Nanobody substitutions against a DUF86 domain-containing protein from Cyanophyceae

Target sequence: MNRDKSSLLDIFNAANRVLQFAKGMDKSVLATNEEKQSAILYQIIIIGEATKRLSPEFRSQYPEIPWKDIAGMRDILVHQYDKINATTLWDVVEKDIPELLELLNCLFPDFR

Starting nanobody (both chains numbered sequentially): EVQLVESGGGLVQAGGSLRLSCVASGIIFRLILMAWYRQPPGNERDWVATILTRRTYYADSVKGRFTVSRDNAKNTLYLQMNSLEPEDTATYYCWDLPNKIWGQGTLVTVSS

The predicted pose of the binder on its target:
């Protein structure tokens, strides 16, 4: 079993779950729904941990992917004030997660 | 169908500046999900920058010296190169991630 392939699948699945959990929401609705915030944050943690499991050799083959920023995505959400920053969370959901999926689909079209 | 043409290369003294252009044609472009690479003489292509929706990511060797910008009206991606060093001597390419298309390249020579 290819451990990098398994980690990529975890990233794909967690990113898609973020989009599903946020479906139909806007910034203000997400900001008041702590249950959804926690569920989405958990998926972002999965993305970060799966990214860290990728081998250095694999990551070096794709230098155009910002691996360090992907792995650290959870830190910018939680480190401020011991609470989830809803504005930053919304930016991640609205912009960063769809872009991550687009990057992965472009570079790994045969995956899944 | 998609074509990328780089220009703006030339000979410049160390400490100087150049601005490279990458003109895109074909399918309508958002000028995101693109990258700059460079190929030093006798070496493999090295990653320089990745251009995403919210952020541009730079290789450590160029961070703080190079800046990417875009002009959607002209379908043009720019690479502003400041504080050039002889080690920046290379052929510079833009690369479109979704279509996996390279430009023809533009040569930058930085003299001591």
């Amino acid at each position: 079993m290819n451990r990098d392939k398994s980690s990529l699948l975890d990233i794909f699945n967690a990113a898609n779950r973020v989009l599903q959990f946020a479906k139909g929401m806007d910034k203000s609705v997400l900001a008041t729904n702590e249950e959804k915030q926690s569920a989405i944050l958990y998926q972002i943690i999965i993305i970060g941990e799966a990214t860290k499991r990728l081998s250095p050799e694999f990551r070096s083959q794709y230098p155009e992917i910002p691996w360090k920023d992907i792995a650290g995505m959870r830190d910018i959400l939680v480190h401020q004030y011991d609470k989830i920053n809803a504005t930053t969370l919304w930016d991640v959901v609205e912009k960063d997660i769809p872009e991550l999926l687009e990057l992965l689909n472009c570079l790994f079209p045969d995956f899944r | 169908e998609v074509q990328l043409v780089e220009s703006g290369g030339g000979l410049v003294q160390a400490g100087g500046s150049l601005r490279l252009s990458c003109v895109a044609s074909g399918i309508i472009f958002r000028l995101i999900l693109m990258a700059w690479y460079r190929q030093p003489p006798g070496n493999e292509r090295d990653w320089v920058a990745t251009i995403l929706t919210r952020r541009t990511y730079y290789a450590d060797s160029v961070k703080g010296r190079f800046t990417v910008s875009r002009d959607n009206a002209k379908n043009t991606l720019y690479l502003q190169m400041n504080s050039l060093e002889p080690e920046d001597t290379a052929t510079y390419y833009c690369w479109d991630l979704p279509n996996k298309i390279w430009g023809q390249g533009t040569l930058v020579t930085v003299s001591s």

All structures and binding changes here were predicted by computation, and none was measured.

1. L33F changed a CDR1 leucine that lay against the target's helical E102 and L103. The mutant was predicted to bind about as strongly as its parent, the best design so far, and was not kept. The ring also reached target E99 and C106, while binder L97 replaced W95 against target E64. There seemed to be room for a larger hydrophobe, but no reward.

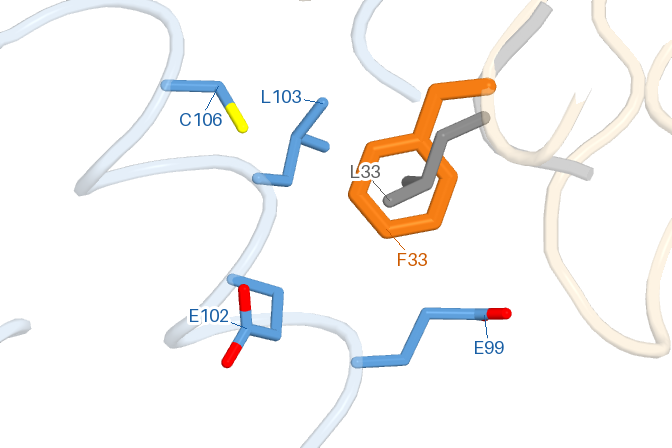
L33F beside target E99, E102, L103 and C106, with the old side chain gray, the new one orange and target residues blue. Only one of the repeated predictions is pictured each time, with dashes for its possible hydrogen bonds; the text counts only contacts that most of the models share.

2. L33G removed the same side chain from beside target E102 and L103. Predicted binding deteriorated. Glycine made no lasting contact, and binder R54 slipped off target K95. Position 33 probably needed some nonpolar bulk to cover the helix.

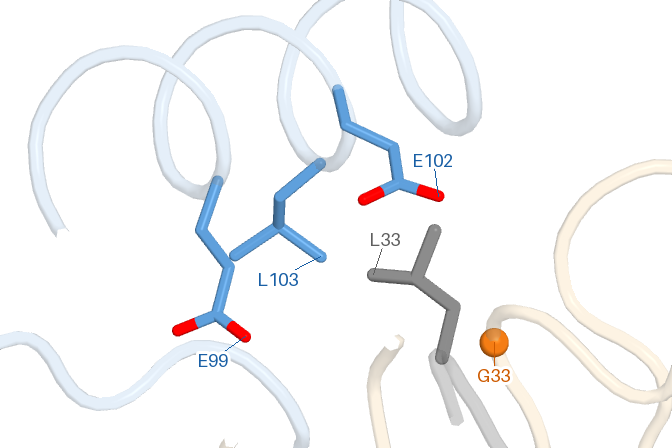
L33G with target E99, E102 and L103.

3. T50A and T53L replaced CDR2 threonines that hydrogen-bonded to the target, T50 to the E64 backbone and T53 to E99. This mutant looked like a large step backward in the model, which could not place it reliably. Neither new side chain could hydrogen-bond, a plausible cause, though the substitutions were not tested separately.

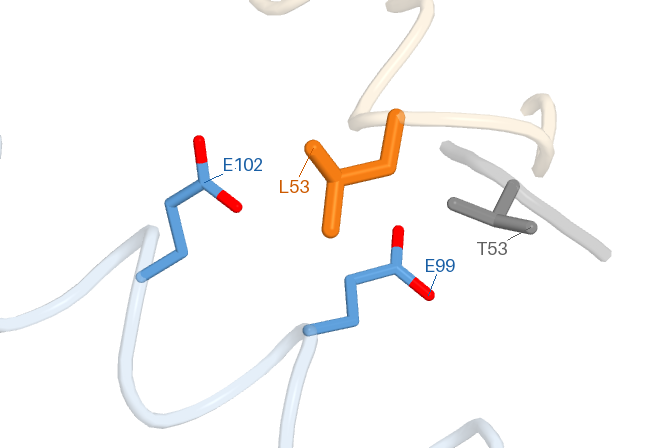
T53L near target E99 and E102.

4. L52I and Y57R altered CDR2, where L52 touched target E99 and Y57 rested on target P66 and D69. Given this pair, the model expected greatly diminished binding. No dependable complex emerged, so contacts could not show whether branching at 52 or exchanging a ring for a flexible cation at 57 was responsible.

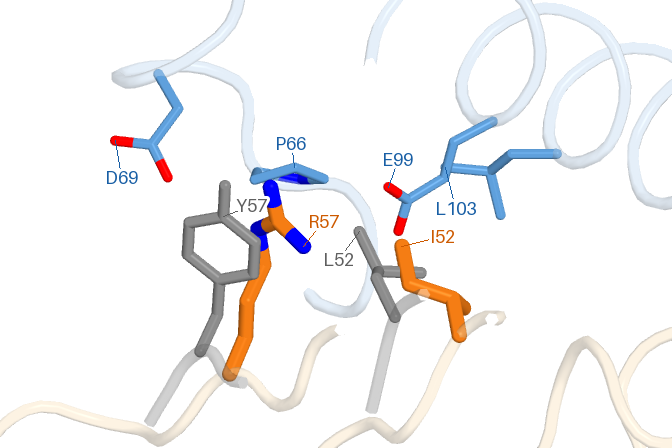
Y57R and L52I with target P66, D69, E99 and L103.

5. T50Y, T53Y and Y57L changed the threonines bonded to target E64 and E99, and the tyrosine over target P66 and D69. So edited, the nanobody was predicted to bind far less strongly. Its placement was again uncertain. Tyrosines may have crowded the small threonine sites, but the loss of the ring at 57 could also have contributed.

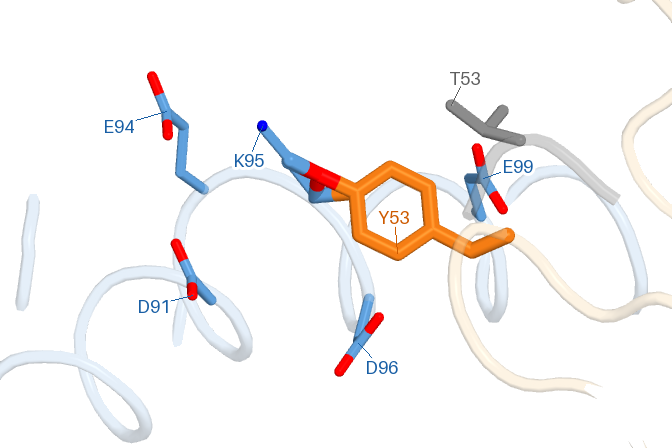
T53Y with target D91, E94, K95, D96 and E99.

6. Y57H put a smaller ring in place of the tyrosine on target P66 and D69. Predicted binding improved, and this mutant became the parent. Histidine hydrogen-bonded to the backbone of target P63 and I65 and lay against E64 and P66. Binder Y37 gained packing with target E64 as W95 lost it, and binder L97 reached target C106. A compact ring with polar nitrogens apparently suited this loop's exposed backbone.

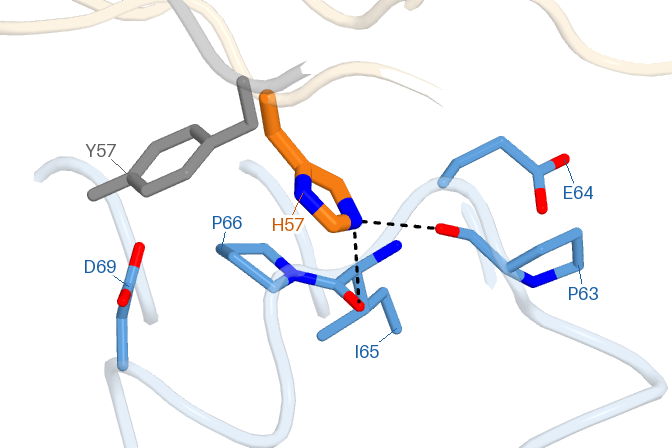
Y57H with target P63, E64, I65, P66 and D69.

7. I32L and R54E changed a CDR1 residue that grazed target E99 and a CDR2 arginine that lay along target K95 and formed a salt bridge with D96. The mutant looked like a major setback in the prediction, with no trustworthy binding position. Glutamate was probably repelled by this acidic stretch, although an effect of I32L could not be excluded.

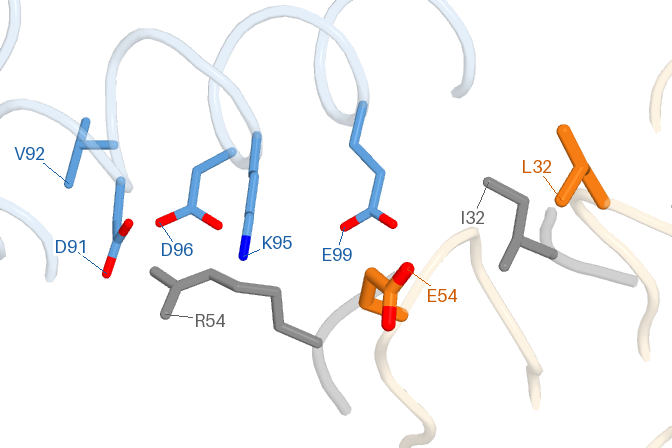
R54E and I32L with target D91, V92, K95, D96 and E99.

8. I32L, L33M and L52F were combined. On the target, I32 had brushed E99, L33 had covered E102 and L103, and L52 had touched P66 and E99. The model expected much weaker binding. The new residues kept those contacts, and M33 added E99, but binder Y37, W95 and L97 lost packing with target E64, L107 and C106, respectively. Extra central bulk may have disturbed the surrounding fit.

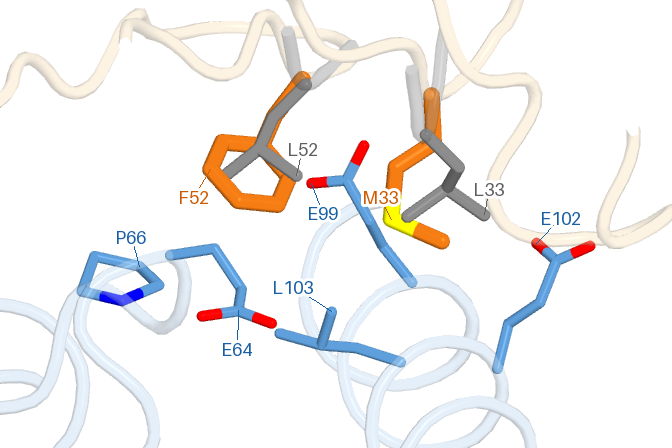
L33M and L52F with target E64, P66, E99, E102 and L103.

9. R54V shortened the binder residue that met target K95 and D96. This mutant was predicted to bind less strongly. Valine still touched K95, and its backbone hydrogen-bonded to target E99, but the salt bridge disappeared and binder W95 left target L107. The short side chain probably offered too little to replace the charge pair.

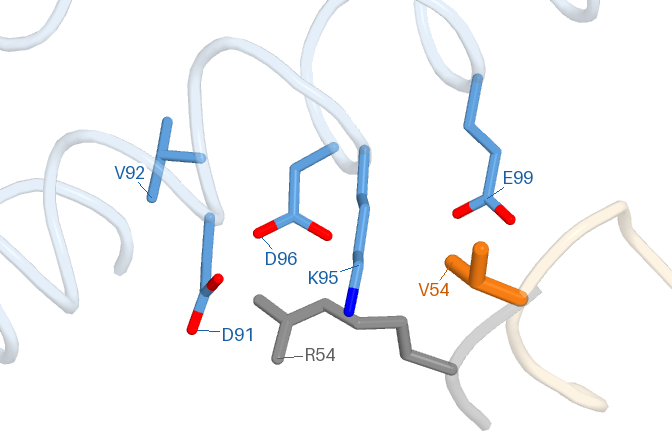
R54V with target D91, V92, K95, D96 and E99.

10. L33P, L52F and H57Y changed the leucines over target E102/L103 and P66/E99, and the histidine bonded to the target's loop backbone. Predicted binding deteriorated sharply. Proline only skimmed target E99 and L103, F52 added L103, and tyrosine returned to P66 and D69 without the backbone bonds. Binder R55 lost its salt bridge to target D69, and CDR3 contacts shifted. The reversal at 57 probably cost something, but the blame could not be divided.

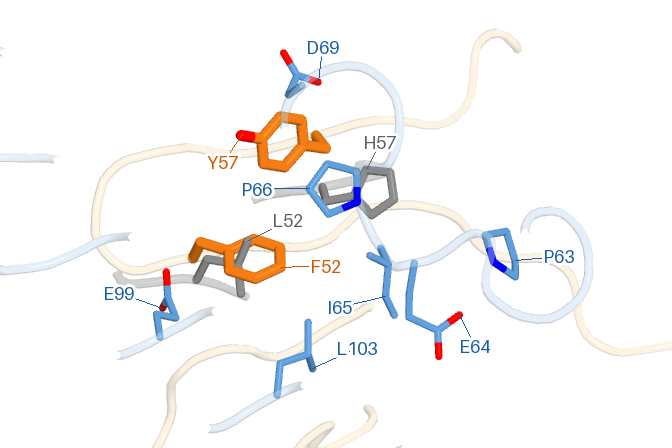
H57Y and L52F with target P63, E64, I65, P66, D69, E99 and L103.

11. R54Y placed an aromatic ring where arginine had engaged target K95 and D96. In the model, it looked like a wash, and the parent stayed. Tyrosine lay against target K95 and E99 and bonded to E99 through its backbone, while binder R55 formed a salt bridge with E99. Binder T50 and T53 each lost hydrogen bonding. The broad ring may have offset the missing D96 bridge as valine could not.

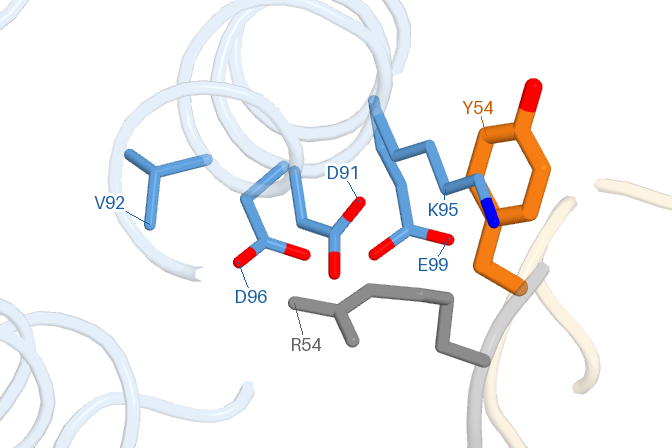
R54Y with target D91, V92, K95, D96 and E99.

12. R30H, R54N and P98W replaced the arginines paired with target E102 and D96, and a CDR3 proline on target C106. Given these substitutions, expected binding was diminished. H30 held no stable contact, N54 hydrogen-bonded to the target's K95 backbone and E99, and W98 still touched only C106. Binder T53 switched from target E99 to E102. Giving up both salt bridges was a plausible cause, though no substitution was isolated.

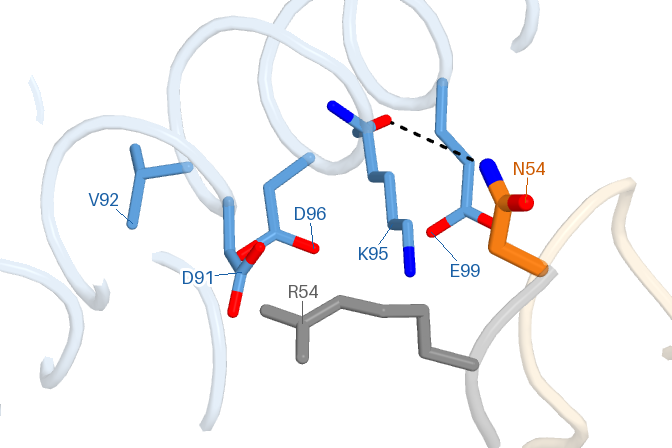
R54N with target D91, V92, K95, D96 and E99.

13. L33F and L52F enlarged the leucines on target E102/L103 and P66/E99. The nanobody was predicted to bind far less strongly. F33 added target E99 while F52 lost it, binder R30 lost its bridge to target E102, and binder Y37 and W95 lost packing. L33F alone had been neutral in the earlier parent, and every mutant with L52F had fared badly, so the ring at 52 was the likelier problem, perhaps through crowding.

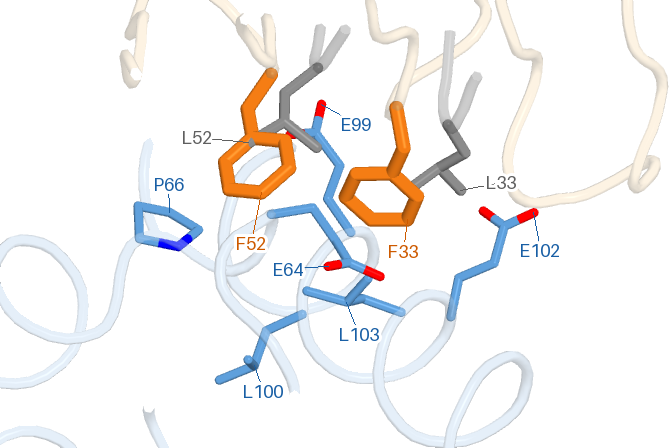
L33F and L52F with target E64, P66, E99, L100, E102 and L103.

14. I28T and L97M changed a CDR1 residue with no lasting target contact and a CDR3 leucine on target C106 and L107. Predicted binding improved, making this the parent. T28 also stayed clear of the target, whereas M97 touched target E64, L103 and C106. Flexible methionine may have fitted better between loop and helix, although an indirect contribution from I28T remained possible.

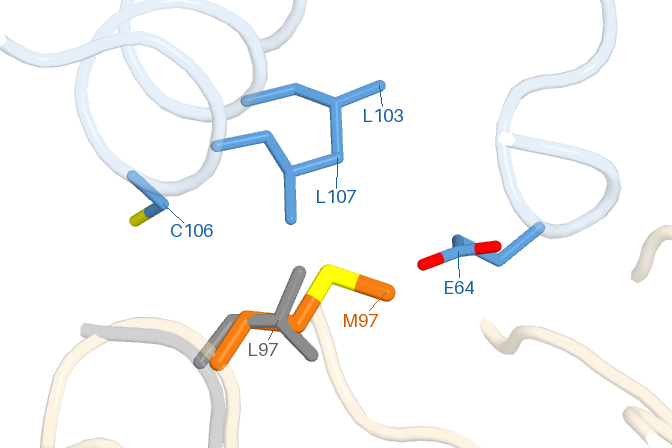
L97M with target E64, L103, C106 and L107.

15. F29H, R54Y and R55S came together. F29 had no stable target contact, R54 touched target K95 and formed salt bridges with D91 and D96, and R55 paired with target D69. The mutant looked like an improvement in the model and became the parent. H29 remained uninvolved, Y54 lay against target K95 and E99, and both the Y54 backbone and S55 hydrogen-bonded to E99. Binder H57 traded its bond to target P63 for one to D69, and T53 gained one to target E102. Since R54Y alone had been neutral earlier, the gain may have come from serine and tyrosine jointly gripping E99.

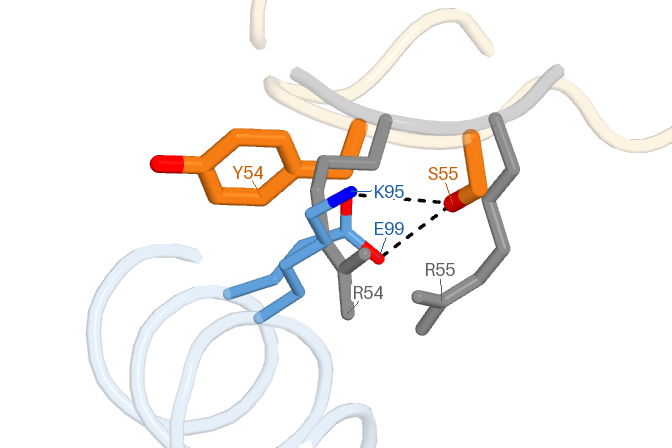
R54Y and R55S with target K95 and E99, the old binder laid onto the new pose.

16. T53R replaced a threonine that hydrogen-bonded to target E102 and, through its backbone, to E99. The model expected essentially unaltered binding, and the parent stayed. Arginine kept the backbone bond and formed a salt bridge with E102, but binder R30 and L33 lost their hold on that glutamate. The new charge pair seemed merely to displace the old one.

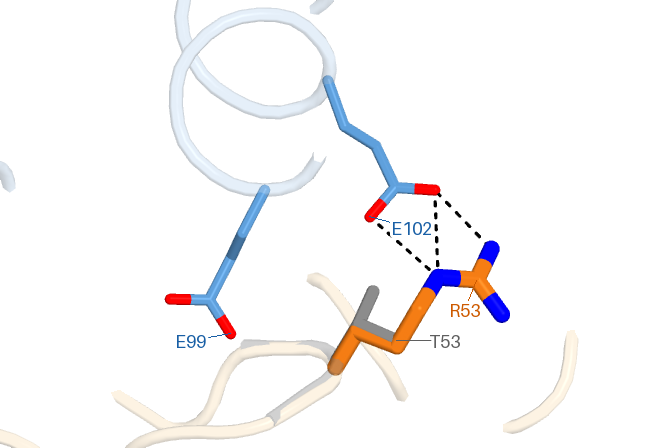
T53R with target E99 and E102.

Mutant 15 was the best overall, carrying I28T, F29H, R54Y, R55S, Y57H and L97M. It had a confidently modelled interface and was predicted to bind far better than the starting nanobody.

Final sequence: EVQLVESGGGLVQAGGSLRLSCVASGITHRLILMAWYRQPPGNERDWVATILTYSTHYADSVKGRFTVSRDNAKNTLYLQMNSLEPEDTATYYCWDMPNKIWGQGTLVTVSS

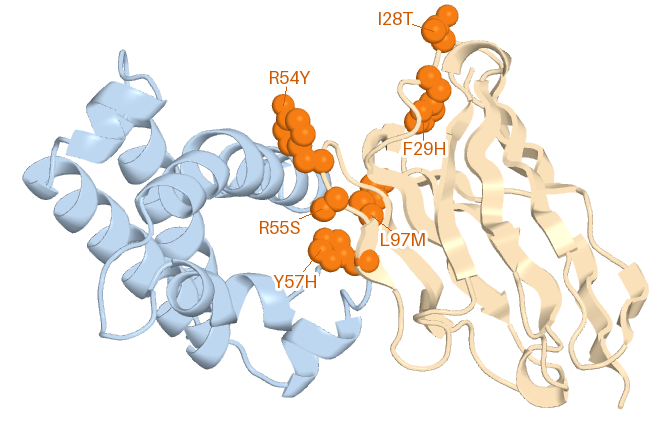
The final complex, with the target pale blue, the binder pale orange and side chains differing from the start as orange spheres.

Along the target's helix, the predictions favored hydrogen bonds to E99 from the binder's backbone at 53–55 and a small polar S55, with Y54 lying against target K95. One arginine, binder R30, appeared enough for target E102. The target's L103, C106 and L107 suited nonpolar cover from binder L33, L52, W95, M97 and P98. At the target's P63–P66 loop, the model favored compact, polar H57, which also reached target D69, alongside binder T50 and the framework aromatics Y37 and W47.

The predictions argued against glycine at 33 and valine at 54. Less certainly, because they came only in combinations, they also disfavored phenylalanine at 52, glutamate at 54 and replacing both T50 and T53 with nonpolar or aromatic residues.